# Fitting a minibinder to adenosylcobinamide kinase

The binder covers a surface of helices and loops on adenosylcobinamide kinase from Halalkalibacter oceani, where aromatic and aliphatic side chains lie among charged ones. Its first and second helices meet separate patches of that surface, and its third runs across both.

Target sequence: MICFMTGGVRSGKSRYAEQRAIELAQKKDCRLHYLATSAVYDGEMEQRVNFHQQQRQASGQNWHVWEQERNVDTLLAQIDKQDVVLLDCVTTLVSNELFYGWERGEERWRDADYQRKVVAKLTALFTQLAADYQAVIVSNEVTSDLPVADEGTFVYQRILGQLHCELVALADEAIELECGVPCWKKGGRVC

Starting binder, 64 residues: SKPLEELRRKVRELIEKYGDDLEEFVEKLREALEEFKANPNVTKKDISIAQMIILPAYLFVLSN

Modelled complex:
Amino acid sequence: MICFMTGGVRSGKSRYAEQRAIELAQKKDCRLHYLATSAVYDGEMEQRVNFHQQQRQASGQNWHVWEQERNVDTLLAQIDKQDVVLLDCVTTLVSNELFYGWERGEERWRDADYQRKVVAKLTALFTQLAADYQAVIVSNEVTSDLPVADEGTFVYQRILGQLHCELVALADEAIELECGVPCWKKGGRVC
Amino acid sequence: SKPLEELRRKVRELIEKYGDDLEEFVEKLREALEEFKANPNVTKKDISIAQMIILPAYLFVLSN
């Protein structure tokens, strides 16, 4: 099953997603897994990332934390079926997959075949999460007010939008968070 | 290049200073990119690399 959540910065989506994951795990007495796809942007930014990790640890919940930027599907073999998986987040996962190798001057994202392979890989991940796990999947809308307007950004936005449509179609629950207020797009009440 | 190294440094400072205010952070990133593009020593390839510095920084703040 999939619960898909979107929202902006400070929308409360991370807190809401953690609460939903905890509820699912308690109902079936199964394990909690946190899949962190946010690479540390820079080694100097590690302190910002660690603050969110400390808040989760302080919650008193026993989270199994997996930190992996790409090929997150390979982690599923290590996670028991029907366990709860919180995927945080699709926003960074798509960026990590699409722009892989840019630091080396590679521009794989320009290749239409590569773009299709990224979409197929992530679609397969979401399909497997829907079929074999209890997934809470977090993302952001990236539609306007971006600091850049280049071809790579437009490709990113198109792919993210396509994957969001696929996630809504796969999801049992779809929630948009605005200023801490949930708006149910699909599935109605969670509890 | 030296302008790209300065941009990376600037972007890190913007994350630290404005990372809790997405609207202002985006505005500061736009200003930084515009200033970078205005540098006469910056090539078209440098501009392409600069955009690949800025977009992940935006996504990092947006998702954290």
């Amino acid at each position: 099953m999939i619960c898909f959540m979107t929202g902006g910065v400070r929308s409360g989506k991370s807190r809401y997603a953690e609460q939903r994951a905890i509820e699912l795990a308690q109902k079936k007495d199964c394990r909690l897994h946190y899949l962190a796809t946010s690479a540390v942007y820079d080694g100097e930014m590690e302190q910002r990332v660690n603050f969110h990790q400390q808040q989760r640890q302080a919650s008193g919940q026993n989270w199994h934390v997996w930190e992996q930027e790409r090929n997150v599907d390979t982690l599923l073999a290590q996670i028991d079926k029907q366990d709860v998986v919180l995927l945080d987040c699709v926003t960074t996962l798509v960026s990590n997959e699409l722009f892989y190798g840019w630091e080396r001057g590679e521009e794989r994202w320009r290749d239409a075949d590569y773009q299709r392979k990224v979409v197929a890989k992530l679609t397969a991940l979401f399909t497997q999460l829907a079929a074999d796990y209890q997934a809470v999947i977090v993302s952001n809308e990236v539609t306007s007010d971006l600091p850049v307007a280049d071809e790579g950004t437009f490709v990113y936005q198109r792919i993210l939008g396509q994957l969001h449509c696929e996630l809504v179609a796969l999801a049992d629950e779809a929630i948009e968070l605005e200023c801490g207020v949930p708006c149910w797009k699909k599935g109605g009440r969670v509890c | 290049s030296k302008p790209l190294e300065e941009l990376r440094r600037k972007v890190r400072e913007l994350i630290e200073k404005y990372g809790d205010d997405l609207e202002e952070f985006v505005e500061k990133l736009r200003e930084a990119l515009e200033e970078f593009k205005a540098n006469p020593n910056v090539t078209k390839k440098d501009i392409s690399i600069a955009q690949m510095i800025i977009l992940p920084a935006y996504l990092f703040v947006l998702s954290n």

All structures and outcomes here are model predictions, and experiments might show otherwise. Each design makes replacements in the template, the best binder so far, and is compared with it.

## The Pro147 loop and the Tyr156 helix

What would you expect R8Y and R30L, in the binder's first and second helices, to do to binding? Probably weaken it, the model predicts. In the template, binder Arg8 only grazes target Trp102, while Arg30 lies against target Pro147 and hydrogen-bonds to the Leu146 backbone. Leucine cannot make that bond, but the new complex is too uncertain to blame either replacement.

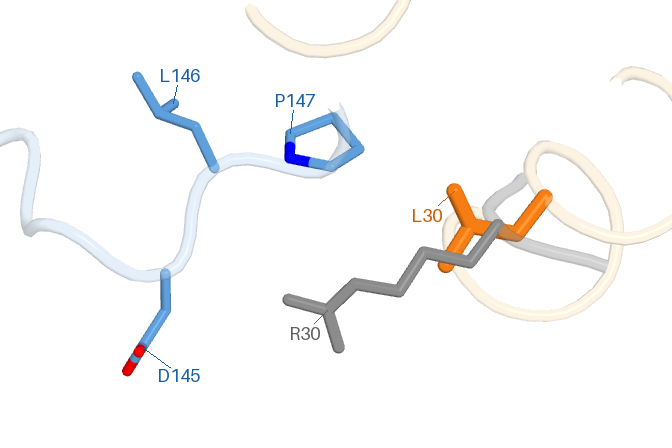
R30L near target Asp145, Leu146 and Pro147, with the old side chain gray, the new one orange and target residues blue. Only one of the repeated predictions is pictured each time, with dashes for its possible hydrogen bonds; the description keeps to bonds found in a majority of the models.

Would you expect L55F, in the third helix, to loosen the binder's hold? No, it is predicted to tighten it. The leucine touches target Phe99, Val148 and Thr153. Phenylalanine keeps Phe99 and Thr153, gives up Val148, and reaches Leu146 and Tyr156, so its broad ring seems to fill this hydrophobic pocket better. This design becomes the template.

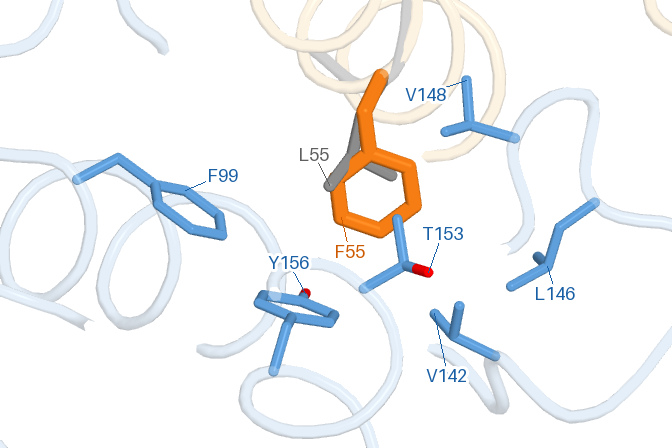
L55F among target Phe99, Leu146, Val148, Thr153 and Tyr156.

Is binding lost with L62F, at the end of that helix? Yes, predicted binding declines. Binder Leu62 nestles against target Val9 and Asn140, and its backbone hydrogen-bonds to Asn140. The variant cannot be placed reliably, perhaps because this corner has too little room for a ring.

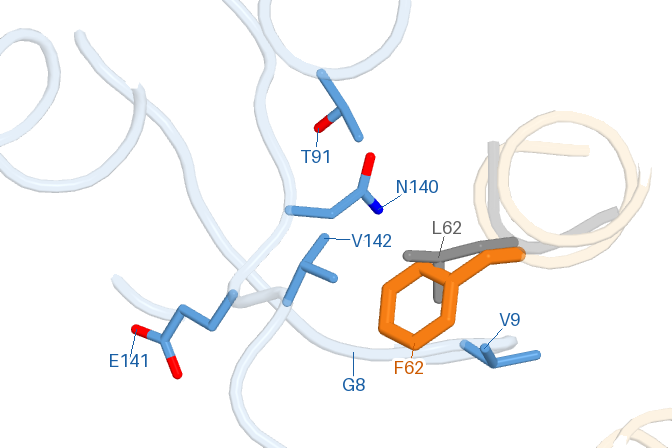
L62F beside target Val9, Asn140 and Val142.

What might F55Y do to the strength of binding? It is predicted to weaken it greatly. Tyrosine adds only a hydroxyl to the ring held by target Phe99, Leu146, Thr153 and Tyr156, yet no dependable pose emerges. Crowding, or burying a polar group without a partner, could explain the cost.

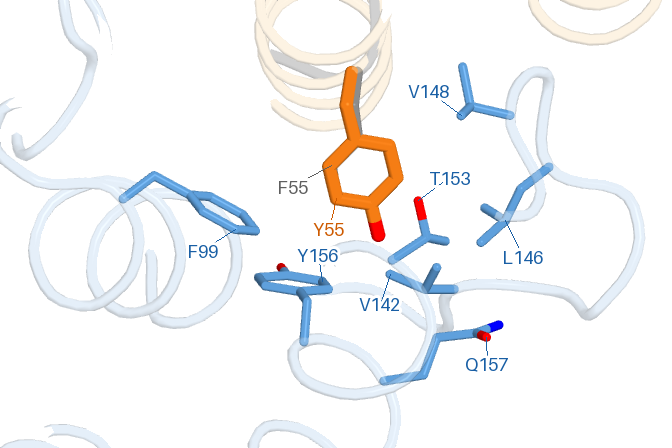
F55Y among target Phe99, Leu146, Thr153 and Tyr156.

Would you expect R12H with L59F, in the first and third helices, to loosen the hold? Yes, the modelled hold is far looser. In the template, Arg12 forms a salt bridge with target Asp42 and Leu59 leans on target Tyr156. Histidine is shorter and mostly uncharged, and phenylalanine is bulkier than leucine. With the new arrangement unresolved, either could be responsible.

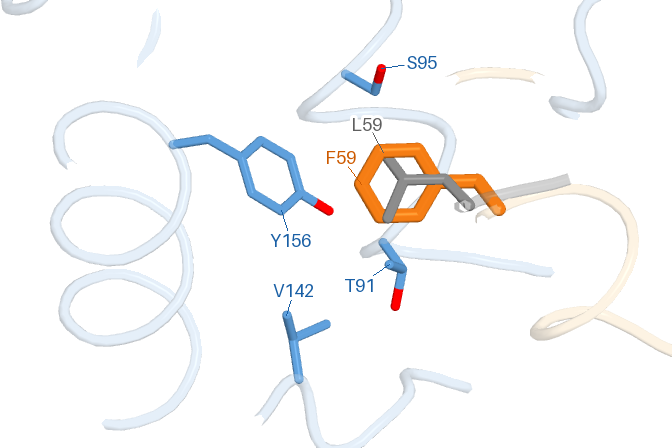
L59F near target Thr91, Ser95, Val142 and Tyr156.

Is binding lost with R30K and M52Y, in the second and third helices? No, it is predicted to be preserved. Lysine stays against target Pro147 and trades arginine's backbone hydrogen bonds for a salt bridge with Asp145. Tyrosine keeps methionine's contacts with target Phe99 and Trp102 and hydrogen-bonds to Trp109. Elsewhere, binder Asn64 loses its bond to target Ser38. Gains and losses may cancel, and the template stays.

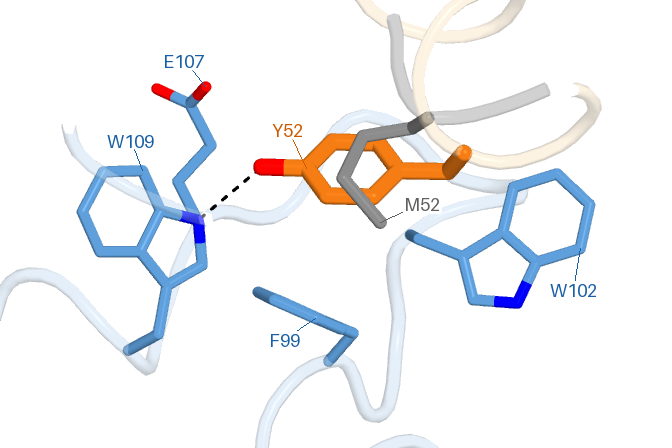
M52Y beside target Phe99, Trp102 and Trp109.

What would you expect from L59Y alone? Much weaker binding is predicted. The leucine that rests on target Tyr156 gives way to a large ring with a polar tip, and the model finds no convincing fit. The site probably cannot accommodate that shape.

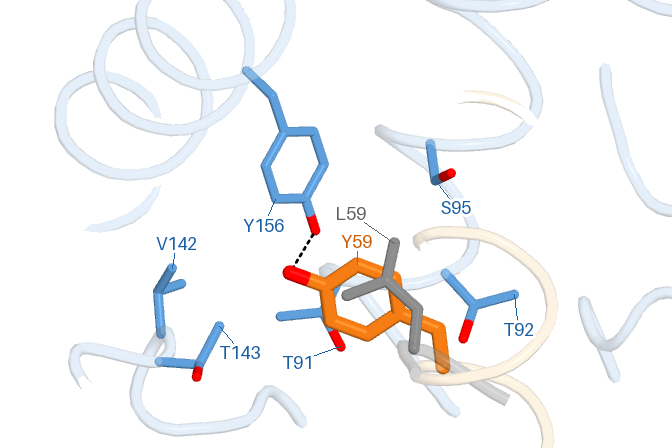
L59Y near target Thr91, Thr92, Val142 and Tyr156.

Would R12K together with L59F loosen the hold? Yes, severely, by the model's estimate. Lysine retains the positive charge that faces target Asp42, but the complex again has no trustworthy structure. Suspicion falls on the ring at binder position 59, beside target Tyr156, although neither replacement is tested alone.

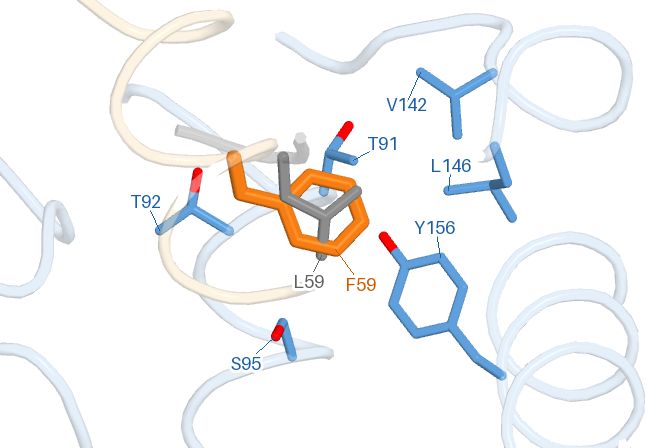
L59F near target Thr91, Val142, Leu146 and Tyr156.

Is binding lost with Q51F, in the third helix? No, computed binding is about the same. Glutamine touches target Val148 and Asp150, and the ring adds Phe99, Gly152 and Thr153. However, binder Ile53 leaves target Trp102 and binder Asn64 loses its bond to Ser38. The extra packing brings no net gain, and the replacement is not kept.

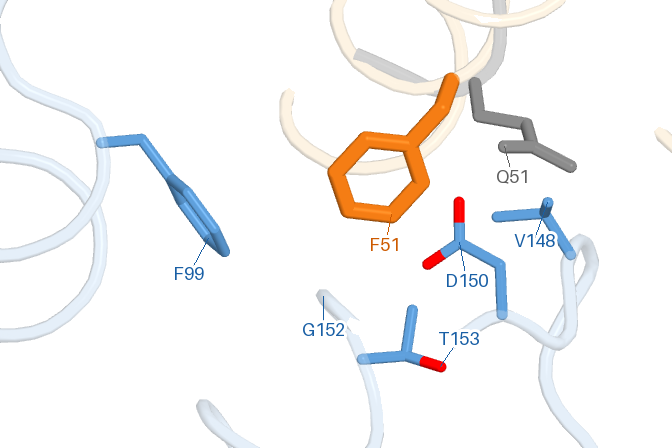
Q51F beside target Phe99, Val148, Asp150 and Thr153.

## The Met45 helix and the surface beside it

What might I15V, in the first helix, do to binding? Probably nothing, according to the prediction. Binder Ile15 sits against target Met45, whereas the shorter valine only brushes Met45 and Arg48. That packing seems to contribute little, and the template keeps isoleucine.

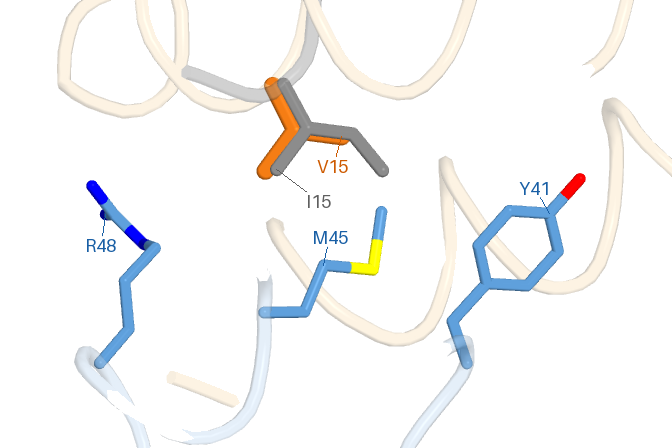
I15V near target Tyr41, Met45 and Arg48.

Would you expect L59Q to loosen the hold? Yes, it is predicted to loosen sharply. Glutamine is close to leucine in size but brings a polar amide toward target Tyr156, and the binder's placement becomes uncertain. Avoiding bulk is apparently not enough here, and the side chain may also need to be nonpolar.

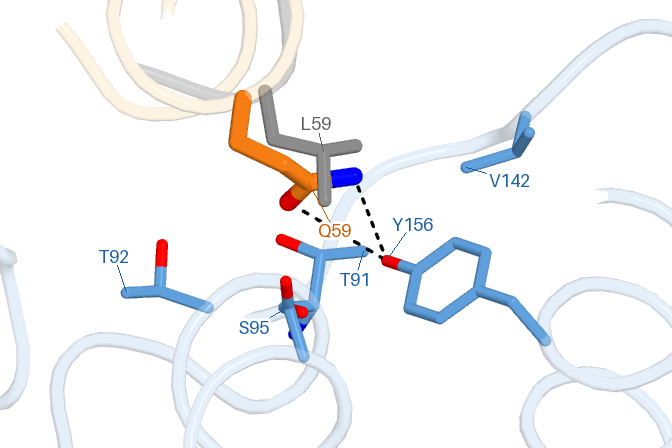
L59Q near target Thr91, Ser95, Val142 and Tyr156.

Is binding lost with R30H and M52I? Yes, it declines in the model. Histidine may not reach the backbone of target Asp145 and Leu146 as arginine does, and isoleucine, branched near its backbone, may fit Phe99 and Trp102 less easily than flexible methionine. Without a reliable structure or separate tests, both remain guesses.

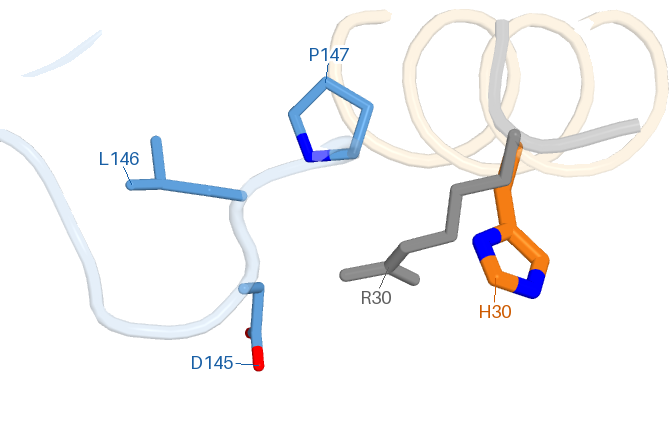
R30H beside target Asp145, Leu146 and Pro147.

What would you expect N64Q, at the binder's tail, to do? Probably strengthen binding, the model says. Asparagine hydrogen-bonds to target Ser38 and, through its backbone, to target His52. The longer glutamine merely skims target Lys13, Ser14, Arg48 and His52, so the contacts do not explain the gain. This design becomes the template.

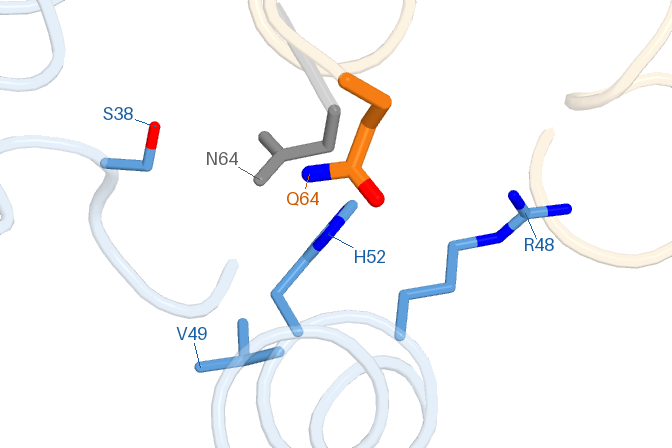
N64Q near target Ser38, Arg48, Val49 and His52.

Would R12Y loosen the hold? Yes, a looser hold is predicted. In this template, Arg12 forms salt bridges with target Asp42 and Glu44. Tyrosine hydrogen-bonds to Asp42 and lies along Glu44 and Met45, while binder Val11 and Ala57 lose touch with target Tyr41. A neutral ring seems to suit this acidic patch less well than a flexible, positive side chain.

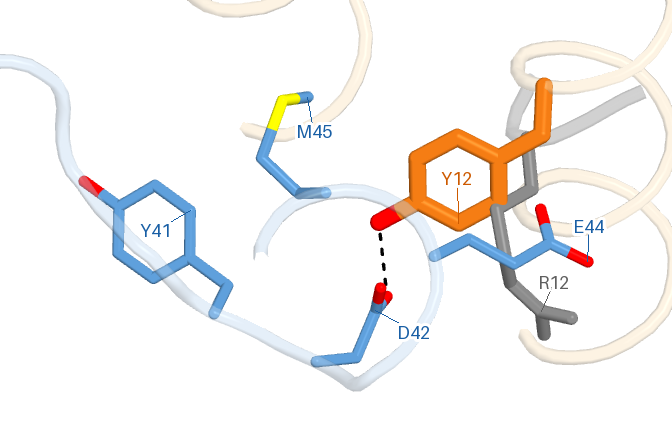
R12Y beside target Tyr41, Asp42, Glu44 and Met45.

Is binding lost with R12T and V61P, in the first and third helices? Yes, predicted binding falls steeply. Threonine cannot form arginine's salt bridges with target Asp42 and Glu44. Binder Val61 hardly meets target Val9, but proline could distort the helix next to binder Phe60 and Leu62. No credible pose results, and the two effects cannot be separated.

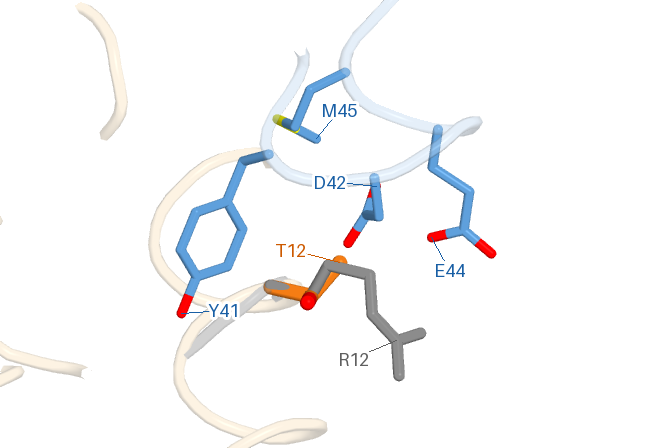
R12T, laid onto the template's pose, near target Asp42, Glu44 and Met45.

## Around Ser95 and Val9

What might L59I do to the strength of binding? It is predicted to weaken it. Leucine here touches target Val142 and Tyr156. Isoleucine keeps Tyr156 but exchanges Val142 for Thr91 and Thr92, and binder Ala57 loses target Tyr41. Since size and greasiness are unchanged, the site appears sensitive to where the side chain branches.

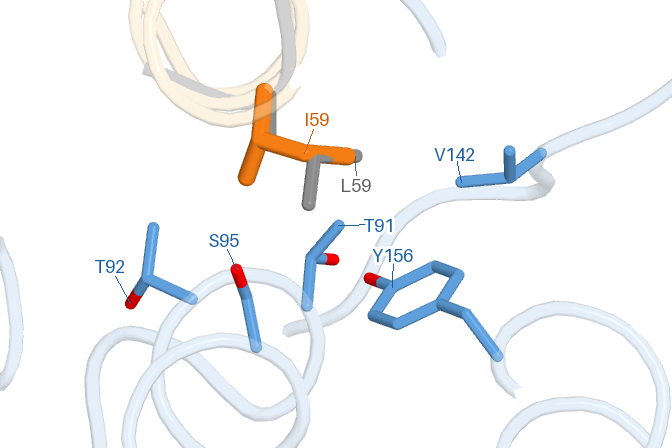
L59I among target Thr91, Thr92, Val142 and Tyr156.

Would you expect P56R with V61I, both in the third helix, to loosen the hold? No, the predicted hold is far tighter. Proline scarcely reaches target Ser95, whereas arginine hydrogen-bonds to Tyr41, Ser95 and Asn96 and rests against Trp102. Ile61 meets target Arg48, where valine only grazed Val9. Binder Arg12 loses its salt bridge with Asp42, so that bridge appears dispensable here. Satisfying a polar cluster and removing a proline from a helix could both help, but neither replacement can be credited alone. Both enter the template.

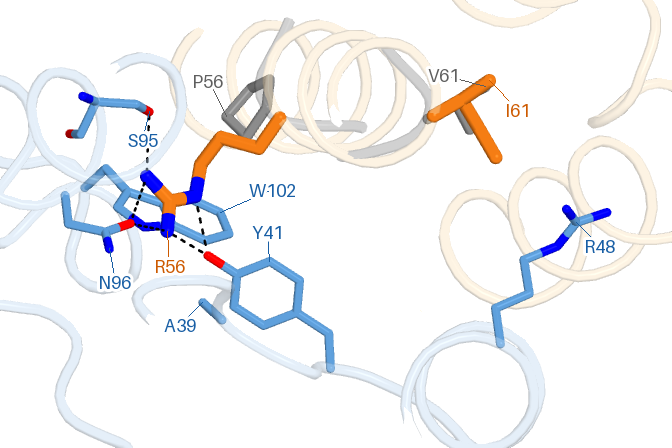
P56R and V61I with target Tyr41, Arg48, Ser95, Asn96 and Trp102.

Is binding lost with L22M, in the second helix? No, it holds steady in the model. Both side chains lie against target Val9, which seems content with either nonpolar partner. Binder Glu16 also moves away from the like charge of target Glu44, without evident benefit. The template keeps leucine.

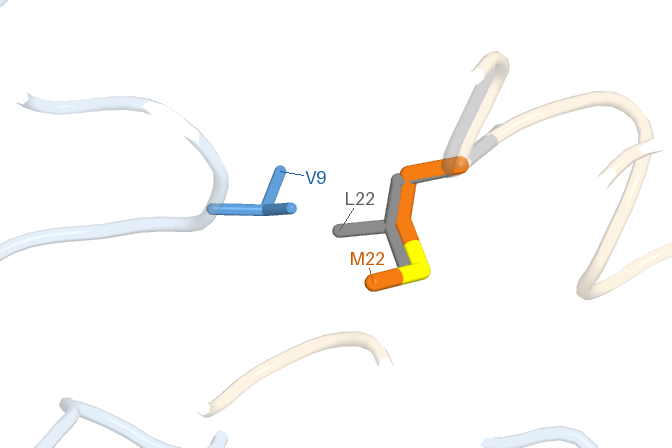
L22M beside target Val9.

## The whole interface

The best design carries L55F, P56R, V61I and N64Q. Its interface is modelled with confidence, and it is predicted to bind far better than the starting binder.

Final sequence: SKPLEELRRKVRELIEKYGDDLEEFVEKLREALEEFKANPNVTKKDISIAQMIIFRAYLFILSQ

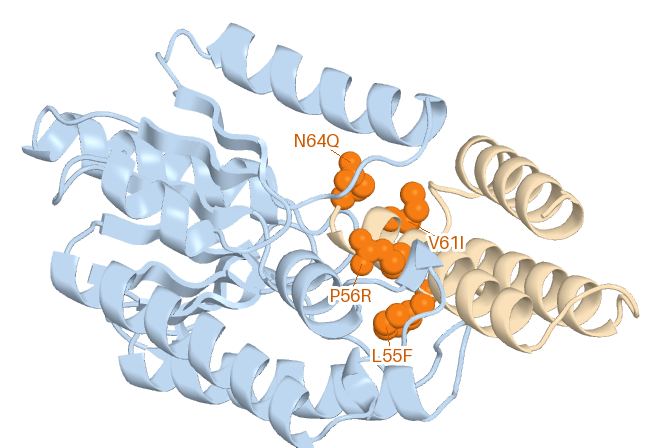
The final complex, with the target pale blue, the binder pale orange and the side chains that differ from the start shown as orange spheres.

The predictions favor a third helix with closely fitted nonpolar side chains: phenylalanine at binder position 55 among target Phe99, Leu146, Thr153 and Tyr156, leucine at 59 against Tyr156, and leucine at 62 by Val9 and Asn140. They also favor arginine at 56, bonding to target Tyr41, Ser95 and Asn96, in combination with isoleucine at 61 against Arg48. Glutamine is preferred at 64, and in the final model it hydrogen-bonds to target His52.

Around that core, arginine does better than tyrosine at binder position 12, facing target Asp42. A long, positive side chain at 30 is a reasonable choice for the Pro147 loop, though that position is never changed alone. Binder positions 15, 22 and 51 tolerate the replacements tried without gaining from them.

The predictions argue against tyrosine at 55, phenylalanine at 62, and aromatic, polar or differently branched substitutes for leucine at 59. Proline at 61 is also suspect. On this surface, matching the shape and polarity of each site appears to matter more than adding contacts.